User: The target is a bacterial HTH gntR-type domain-containing protein: MIHFSDSGPIYLQIVEDFKLQLANGTLKSGEKLPSGRDLAIQIKVNPNTVARAYQELERQGITETRRGLGTFIVENKDLVPKLREAMSMKIIDDFLMYMKAAGFSADEIPALITEALRNKSDESQKKVEEN

The starting minibinder has 66 residues: SPVARLRASLAYGTHPQRIFLMLQNGPAVFRELQRQHERGEITEEEMRRRLREFAEIYIELLAEPQ

Predicted complex (target, then binder):
Amino acid sequence: MIHFSDSGPIYLQIVEDFKLQLANGTLKSGEKLPSGRDLAIQIKVNPNTVARAYQELERQGITETRRGLGTFIVENKDLVPKLREAMSMKIIDDFLMYMKAAGFSADEIPALITEALRNKSDESQKKVEEN
Amino acid sequence: SPVARLRASLAYGTHPQRIFLMLQNGPAVFRELQRQHERGEITEEEMRRRLREFAEIYIELLAEPQ
Repeated sequence: MIHFSDSGPIYLQIVEDFKLQLANGTLKSGEKLPSGRDLAIQIKVNPNTVARAYQELERQGITETRRGLGTFIVENKDLVPKLREAMSMKIIDDFLMYMKAAGFSADEIPALITEALRNKSDESQKKVEEN
Repeated sequence: SPVARLRASLAYGTHPQRIFLMLQNGPAVFRELQRQHERGEITEEEMRRRLREFAEIYIELLAEPQ
């Protein structure tokens, strides 16, 4: 289920949605993707935009085209772990962007993170030191 | 509140599913807080307090094992 935002090119949003589906297990390594035409119909996007998204996925090493058979997620045991790490880094980047936009200084943000981590683990802090 | 609803939505699911929900819904929560502040519905101090709660959700999610 793809929901497009007004920010950024549509084809990149399609690319990111496939990467998220891989990271959350909805798509699996080795799985065949819909044809570009079928996907364009399903998500009501210009076929050329989907073609560009598929080209970008292949350029990033996420998919491969098998002539006469279609487009497939590459079979690579490292792909999903790397995508999950990238998702975690994007969460951090978004967080930093939102805090800066709200007026928190770069010096304030590390302190916020440190205090938030301390609050989360307060009840078990002494037990961590012993165990 | 939008931050509380977001936290509740992350109570279940696998870690990647909860990260996906955060990536999908986090921007909307931030935009709603900004809009409330721009309209004068919340003060800047209240917005910063809610952004701190929002930040805690990010940090907790990232600190969890996969």

What is the site like?

Model: Target helices supply nonpolar side chains, including Ile91, Phe95 and Tyr98, and charged ones, including Glu16, Asp17 and Asp94. The target's N-terminal loop also contributes. All structures and binding effects here are computed, not measured.

User: Call the best design so far the template. The first step makes the binder replacements P27V in helix 2, and L51E and I59L in helix 3. Does this variant retain less affinity than the template?

Model: Yes, it is predicted to retain less. Neither design docks convincingly, so contacts cannot explain why.

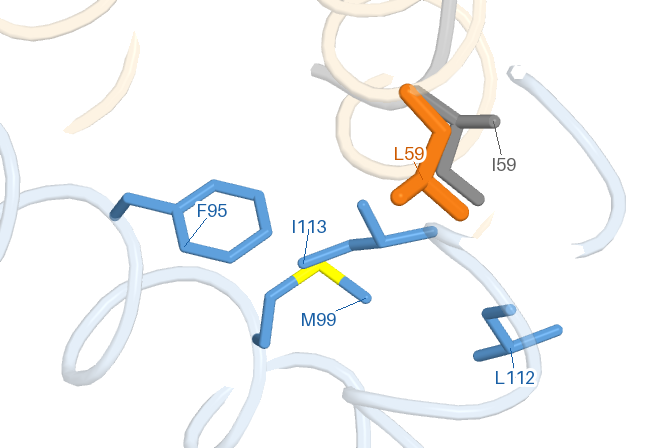
I59L near target Phe95 and Met99, with the old binder overlaid on the new pose (old side chain gray, new orange, target residues blue). Here and below, any dashes link polar atoms that lie close in one sampled model; the text goes by what most predictions agree on, which may be fewer bonds.

User: Could F30Y, A55M and L62H weaken the interaction?

Model: Yes, they are expected to weaken it. The binder's placement remains uncertain.

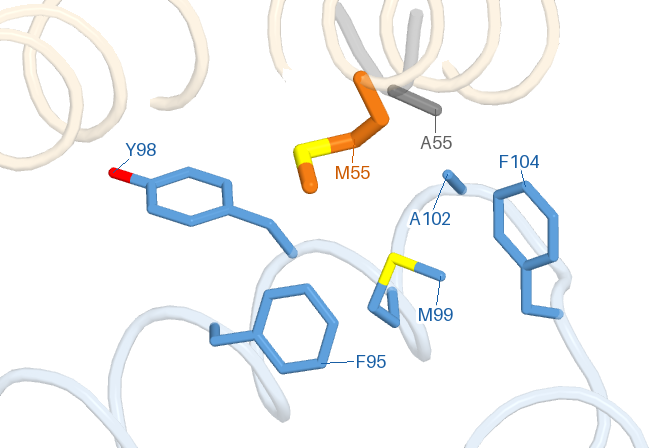
A55M near target Phe95, Tyr98 and Met99, with the old binder overlaid.

User: Are L23F, F30L and I59L expected to enhance or reduce affinity?

Model: They are expected to reduce it, again without a dependable structure to interpret.

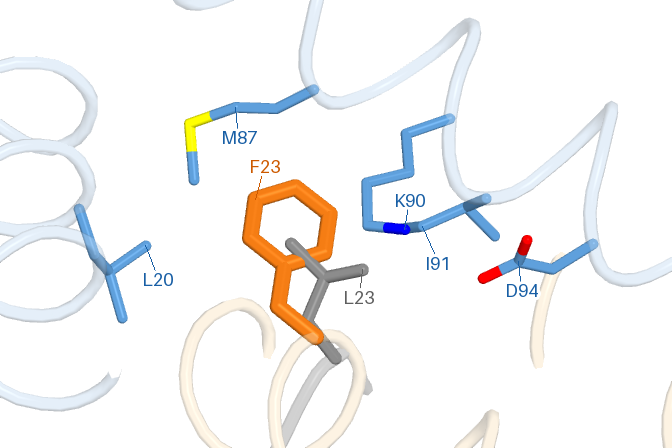
L23F near target Met87, Lys90 and Ile91.

User: How is binding affected by L23M, Y58L and I59L?

Model: Negatively, in the prediction, with docking still unresolved. I59L recurs in these losses, but never alone, so it cannot take the blame.

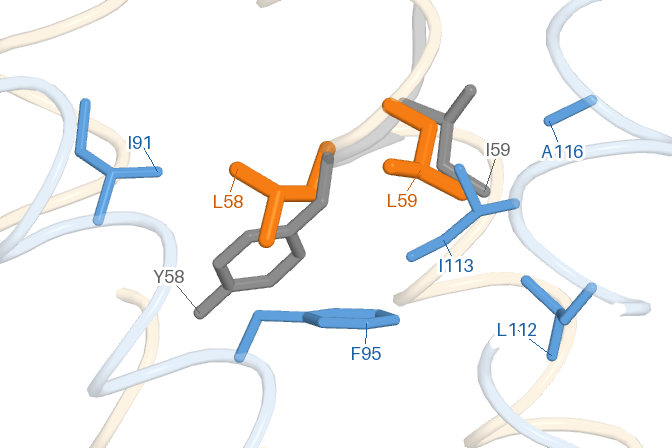
I59L and Y58L near target Ile91 and Phe95, with the old binder overlaid.

User: Does Y58W alone improve binding?

Model: No, it is a predicted regression. The larger ring does not settle the starting binder into a clear position.

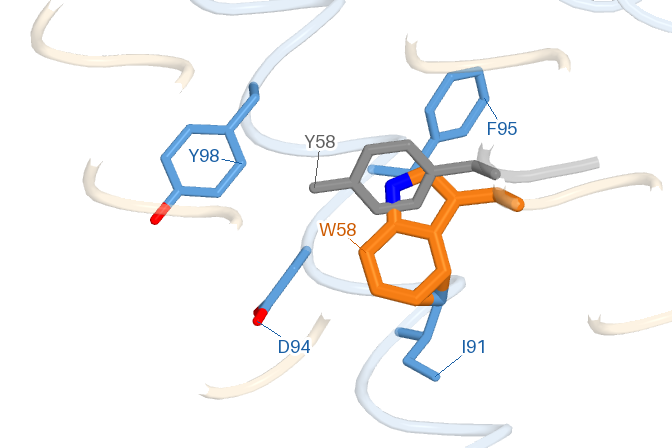
Y58W near target Ile91, Phe95 and Tyr98.

User: Which way does binding move with F30W?

Model: Predicted binding hardly moves, so the starting design remains the template. Trp30 does rest against target Tyr98, Ala101 and Ala102, but that brings no evident advantage.

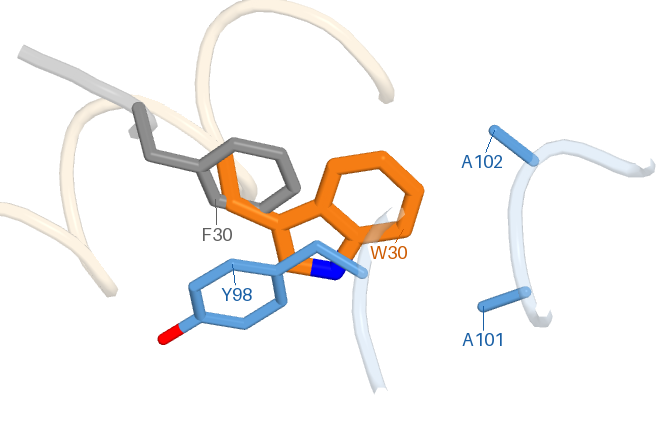
F30W near target Tyr98, Ala101 and Ala102.

User: Does a variant with Q17Y, L23A and Y58F retain less affinity?

Model: Yes, its computed affinity is lower, with no trustworthy contacts to suggest a cause.

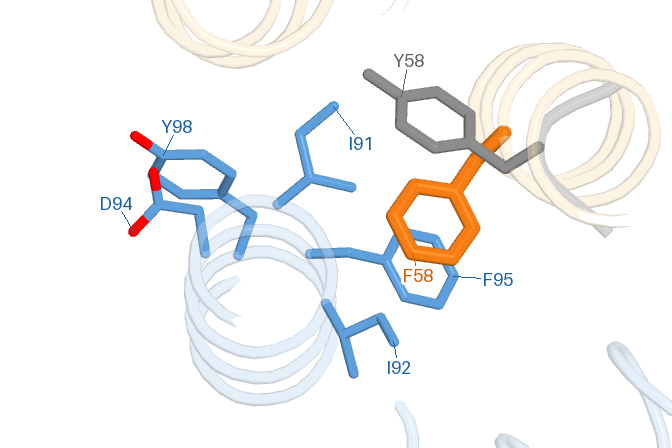
Y58F near target Asp94, Phe95 and Tyr98.

User: Could L23V, L51K and E60D weaken the interaction?

Model: Yes, weakening is predicted. How this variant sits on the target is also unclear.

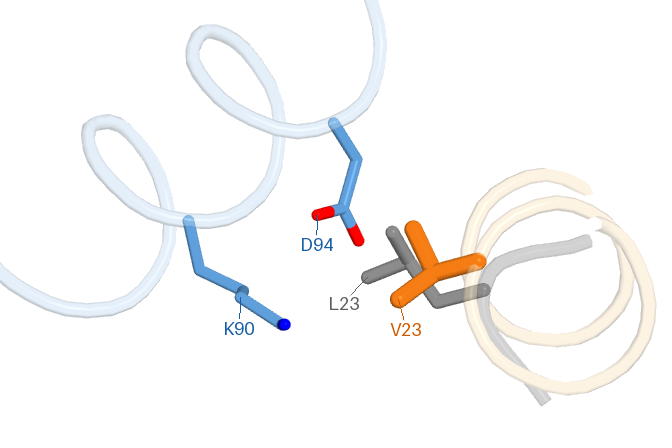
L23V near target Lys90 and Asp94, with the old binder overlaid.

User: Binder Leu51 has no established contacts. Is L51A expected to enhance or reduce affinity?

Model: It is expected to enhance it, and this variant becomes the template. The binder now has a defined position, with Ala51 just grazing target Met99, Ala102 and Phe104. A small side chain may let helix 3 approach more closely.

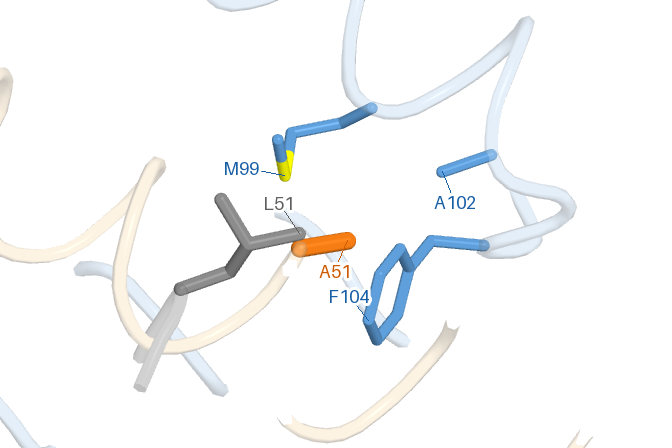
L51A near target Met99, Ala102 and Phe104.

User: The next step combines P16E, L23V and A51L. Besides those light Ala51 contacts, the template has Pro16 against target Asn24, and Leu23 against target Lys90 and Ile91. How is binding affected?

Model: Negatively, as modelled. Glu16 only brushes the target, Val23 keeps the same partners, and Leu51 presses on target Ala102 and Phe104. Binder Phe20, Phe30 and Tyr58 lose contacts, perhaps because the restored bulk displaces the helices, though the replacements are not separated.

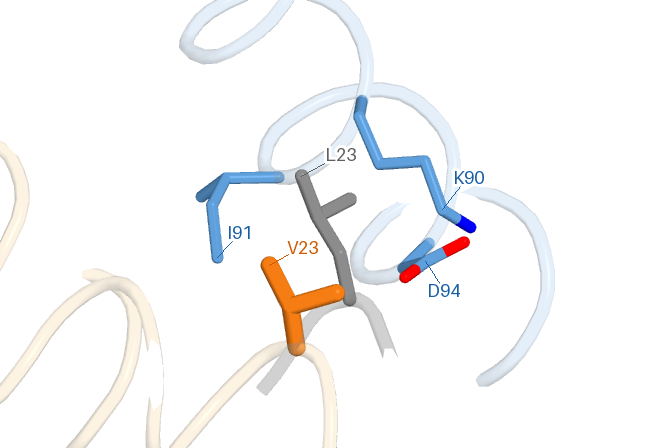
L23V near target Lys90, Ile91 and Asp94.

User: Do P16R, F54L and Y58W improve binding? Beforehand, Pro16 meets target Asn24, Phe54 meets target Tyr98, and Tyr58 meets target Ile91, Asp94, Phe95 and Tyr98.

Model: Yes, a large predicted improvement, giving a new template. The binder shifts, and Arg16 forms a salt bridge with target Asp17 while lying along target Leu20 and Gln21. Leu54 stays on target Tyr98, and Trp58 covers target Ile91, Phe95 and Tyr98. Binder Ile19 moves onto target Leu20, while binder Gln17 and Phe20 reach the N-terminal loop.

Charge pairing and a broad nonpolar ring plausibly help. Since Y58W alone sets the starting design back, any benefit from it seems to depend on the surrounding sequence.

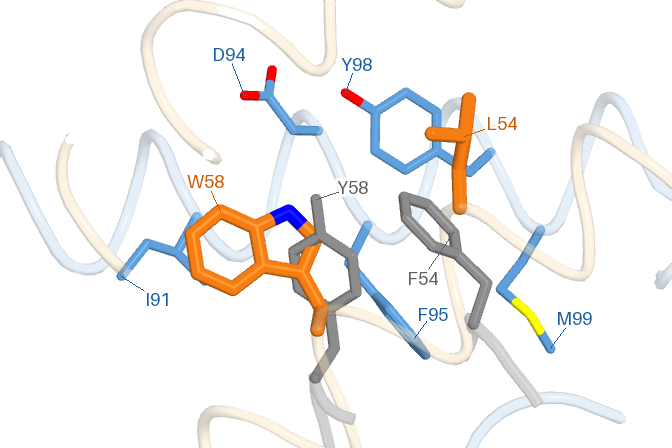
Y58W and F54L near target Ile91, Phe95 and Tyr98.

User: Consider I19F, R48G and W58Y. Ile19 touches target Leu20, Arg48 touches target Ala102, and Trp58 covers that nonpolar patch. Which way does binding move?

Model: Sharply downward, in the prediction. Phe19 meets target Ile91 instead, Gly48 scarcely reaches the target, and Tyr58 keeps the patch while hydrogen bonding to target Asp94. Glycine may destabilize helix 3, and the added hydrogen bond does not rescue the combination.

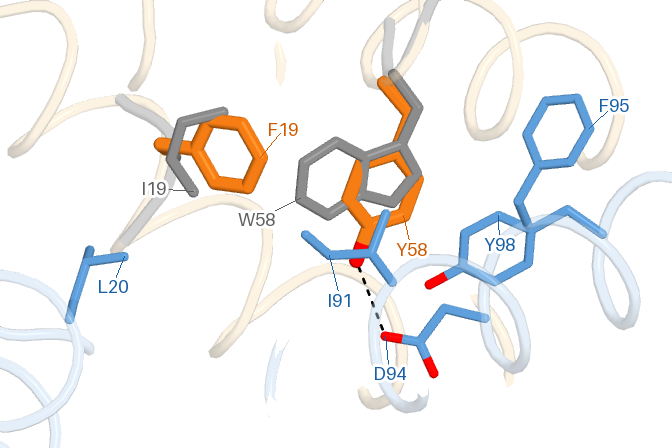
W58Y and I19F near target Leu20, Ile91 and Asp94.

User: R16S, R48K and W58Q alter the binder's salt bridge partner, its contact with target Ala102 and its large ring. Does this variant retain less affinity?

Model: Yes, less is predicted. Ser16 hydrogen bonds to target Asn24, Gln58 hydrogen bonds to the backbone of target Ile91, and Lys48 stays on target Ala102. These polar contacts probably fail to repay the lost charge pair and aromatic packing.

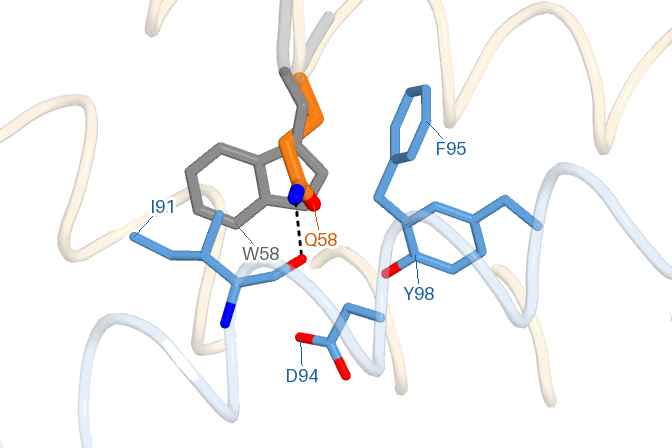
W58Q near target Ile91, Phe95 and Tyr98.

User: Could Q17M, F20S and R48I weaken the interaction? Gln17 hydrogen bonds to the backbone of target Met1 and touches His3. Phe20 lies against target Ile2, Gln13, Glu16 and Asp17, and Arg48 against target Ala102.

Model: Yes, they are expected to weaken it greatly. Met17 touches target Met1 without the hydrogen bond, Ser20 only skims target Asp17 and Leu20, and Ile48 keeps the same neighbor. Losing nonpolar bulk at binder position 20 is a plausible contributor.

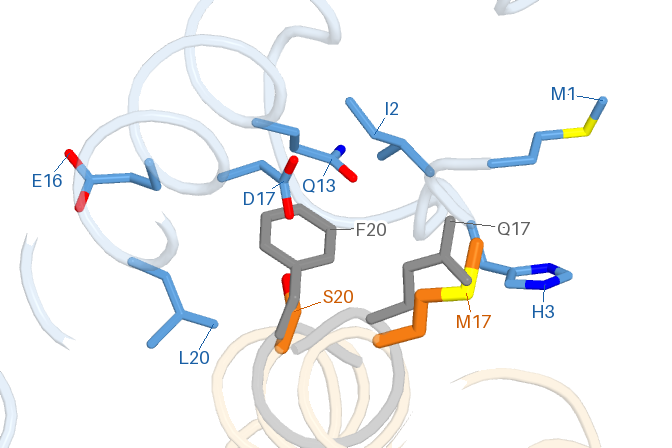
F20S and Q17M near target Met1, Glu16 and Asp17.

User: Are F30V, R31K and I59E expected to enhance or reduce affinity? Phe30 sits on target Met97, Tyr98 and Ala101, Arg31 has no consistent partner, and Ile59 meets target Phe95 and Ala116.

Model: They are expected to reduce it severely, and the binder no longer docks reliably. Shrinking one hydrophobic side chain and putting a charge in place of another could both undermine the interface.

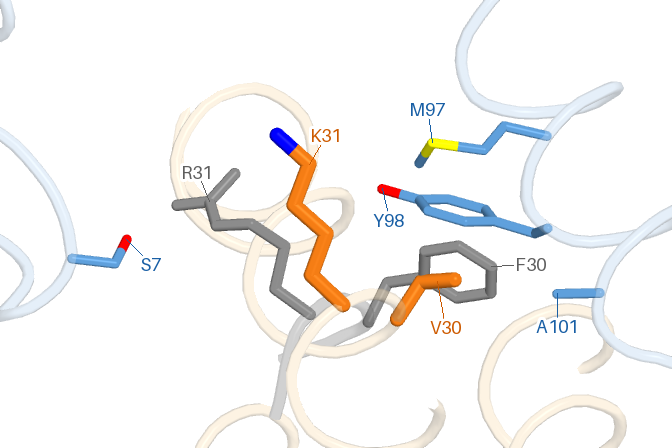
F30V and R31K near target Met97, Tyr98 and Ala101.

User: How is binding affected by F20L, Q24F and M47F? Phe20 has the contacts already described, Gln24 grazes target Ser5, Ser7, Gln13 and Glu16, and Met47 makes no lasting contact.

Model: Positively, by prediction, and this becomes the template. Binder Leu20 keeps target Glu16 and Asp17, Phe24 nestles against target Gly8, Leu12, Gln13 and Glu16, and Phe47 reaches target Ala101. Binder Leu23 also gains target Met87. The new rings may cover underused surface, though neither is tested alone.

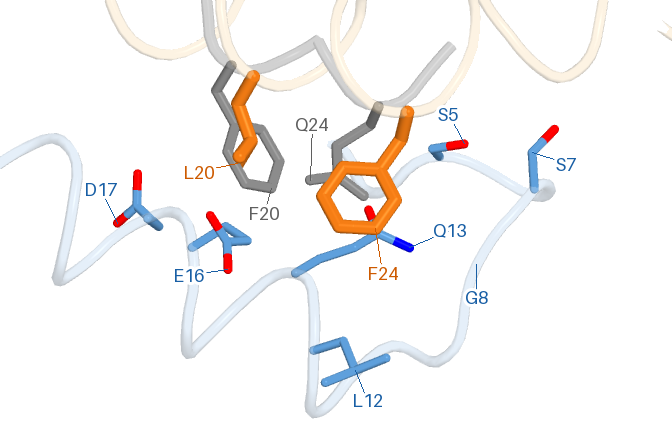
F20L and Q24F near target Leu12, Gln13 and Glu16.

User: Do R16Y, Q17Y and L23F improve binding? Arg16 pairs with target Asp17, Gln17 now only brushes target Met1 and Ile2, and Leu23 touches target Met87.

Model: No, they give a large predicted regression. Tyr16 hydrogen bonds to target Asp17, Tyr17 to the backbone of target His3, and Phe23 spreads over target Met87, Lys90 and Ile91. However, the salt bridge disappears, binder Leu21 loses target Ser5, and binder Phe24 loses target Leu12. Those losses may outweigh the gains.

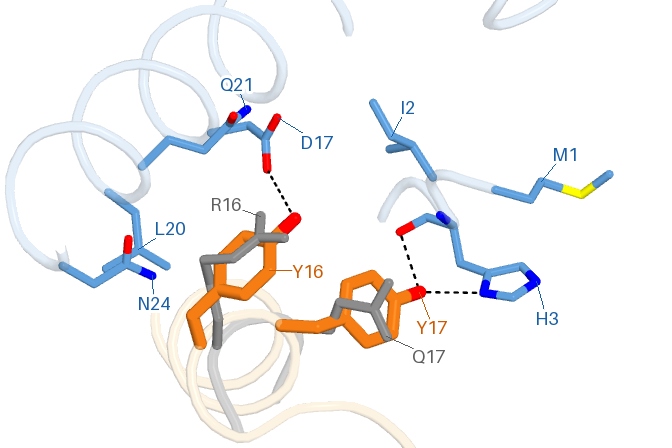
R16Y and Q17Y near target His3, Asp17 and Leu20.

User: Which way does binding move with L23W, P27Y and A28T? Leu23 rests on target Met87, Pro27 skims target Asp94 and Tyr98, and Ala28 just reaches target Ser7.

Model: Downward: modelled binding deteriorates. Trp23 spans target Leu20, Met87, Lys90 and Ile91, the Tyr27 backbone hydrogen bonds to target Tyr98, and Thr28 hydrogen bonds to target Ser7. These added contacts do not explain the decline.

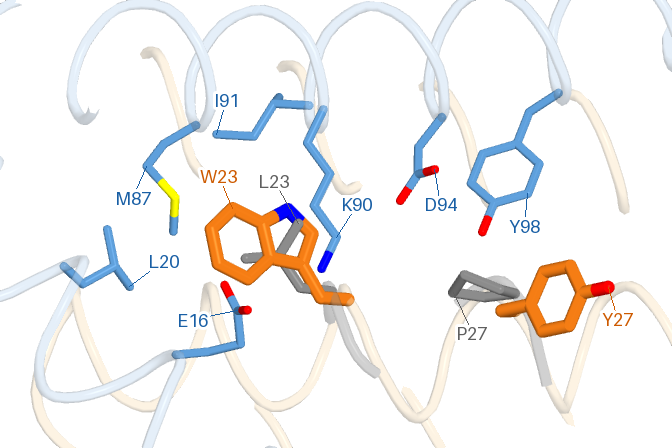
L23W and P27Y near target Met87, Asp94 and Tyr98.

User: Which design comes out best?

Model: The one carrying L51A, P16R, F54L, Y58W, F20L, Q24F and M47F. It has a confidently modelled interface and is predicted to bind far better than the start: SPVARLRASLAYGTHRQRILLMLFNGPAVFRELQRQHERGEITEEEFRRRARELAEIWIELLAEPQ

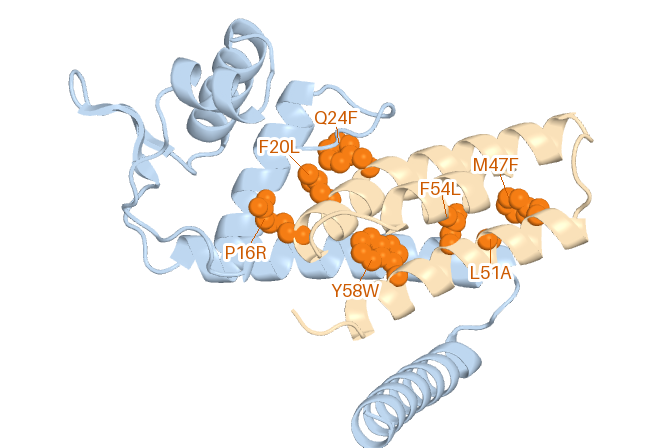
The final complex, with the target pale blue, the binder pale orange and side chains that differ from the start as orange spheres.

User: What does this target want from a binder?

Model: The predictions favor a hydrophobic face against target Ile91, Phe95, Tyr98 and Ala101, built from binder Phe30, Phe47, Leu54, Trp58 and Ile59. They favor a small residue at binder position 51, where alanine gives the only gain traced to a single replacement.

Along helix 2, they favor a positive Arg16 opposite target Asp17, a nonpolar side chain at position 20 and an aromatic one at 24, although that evidence comes from combined replacements. Binder Asn25 adds hydrogen bonds to target Ser5 and Ser7.

They disfavor combinations that remove the salt bridge, put small or polar residues at binder positions 20, 30, 58 or 59, or place large rings at 23. Extra contacts alone do not ensure better predicted binding.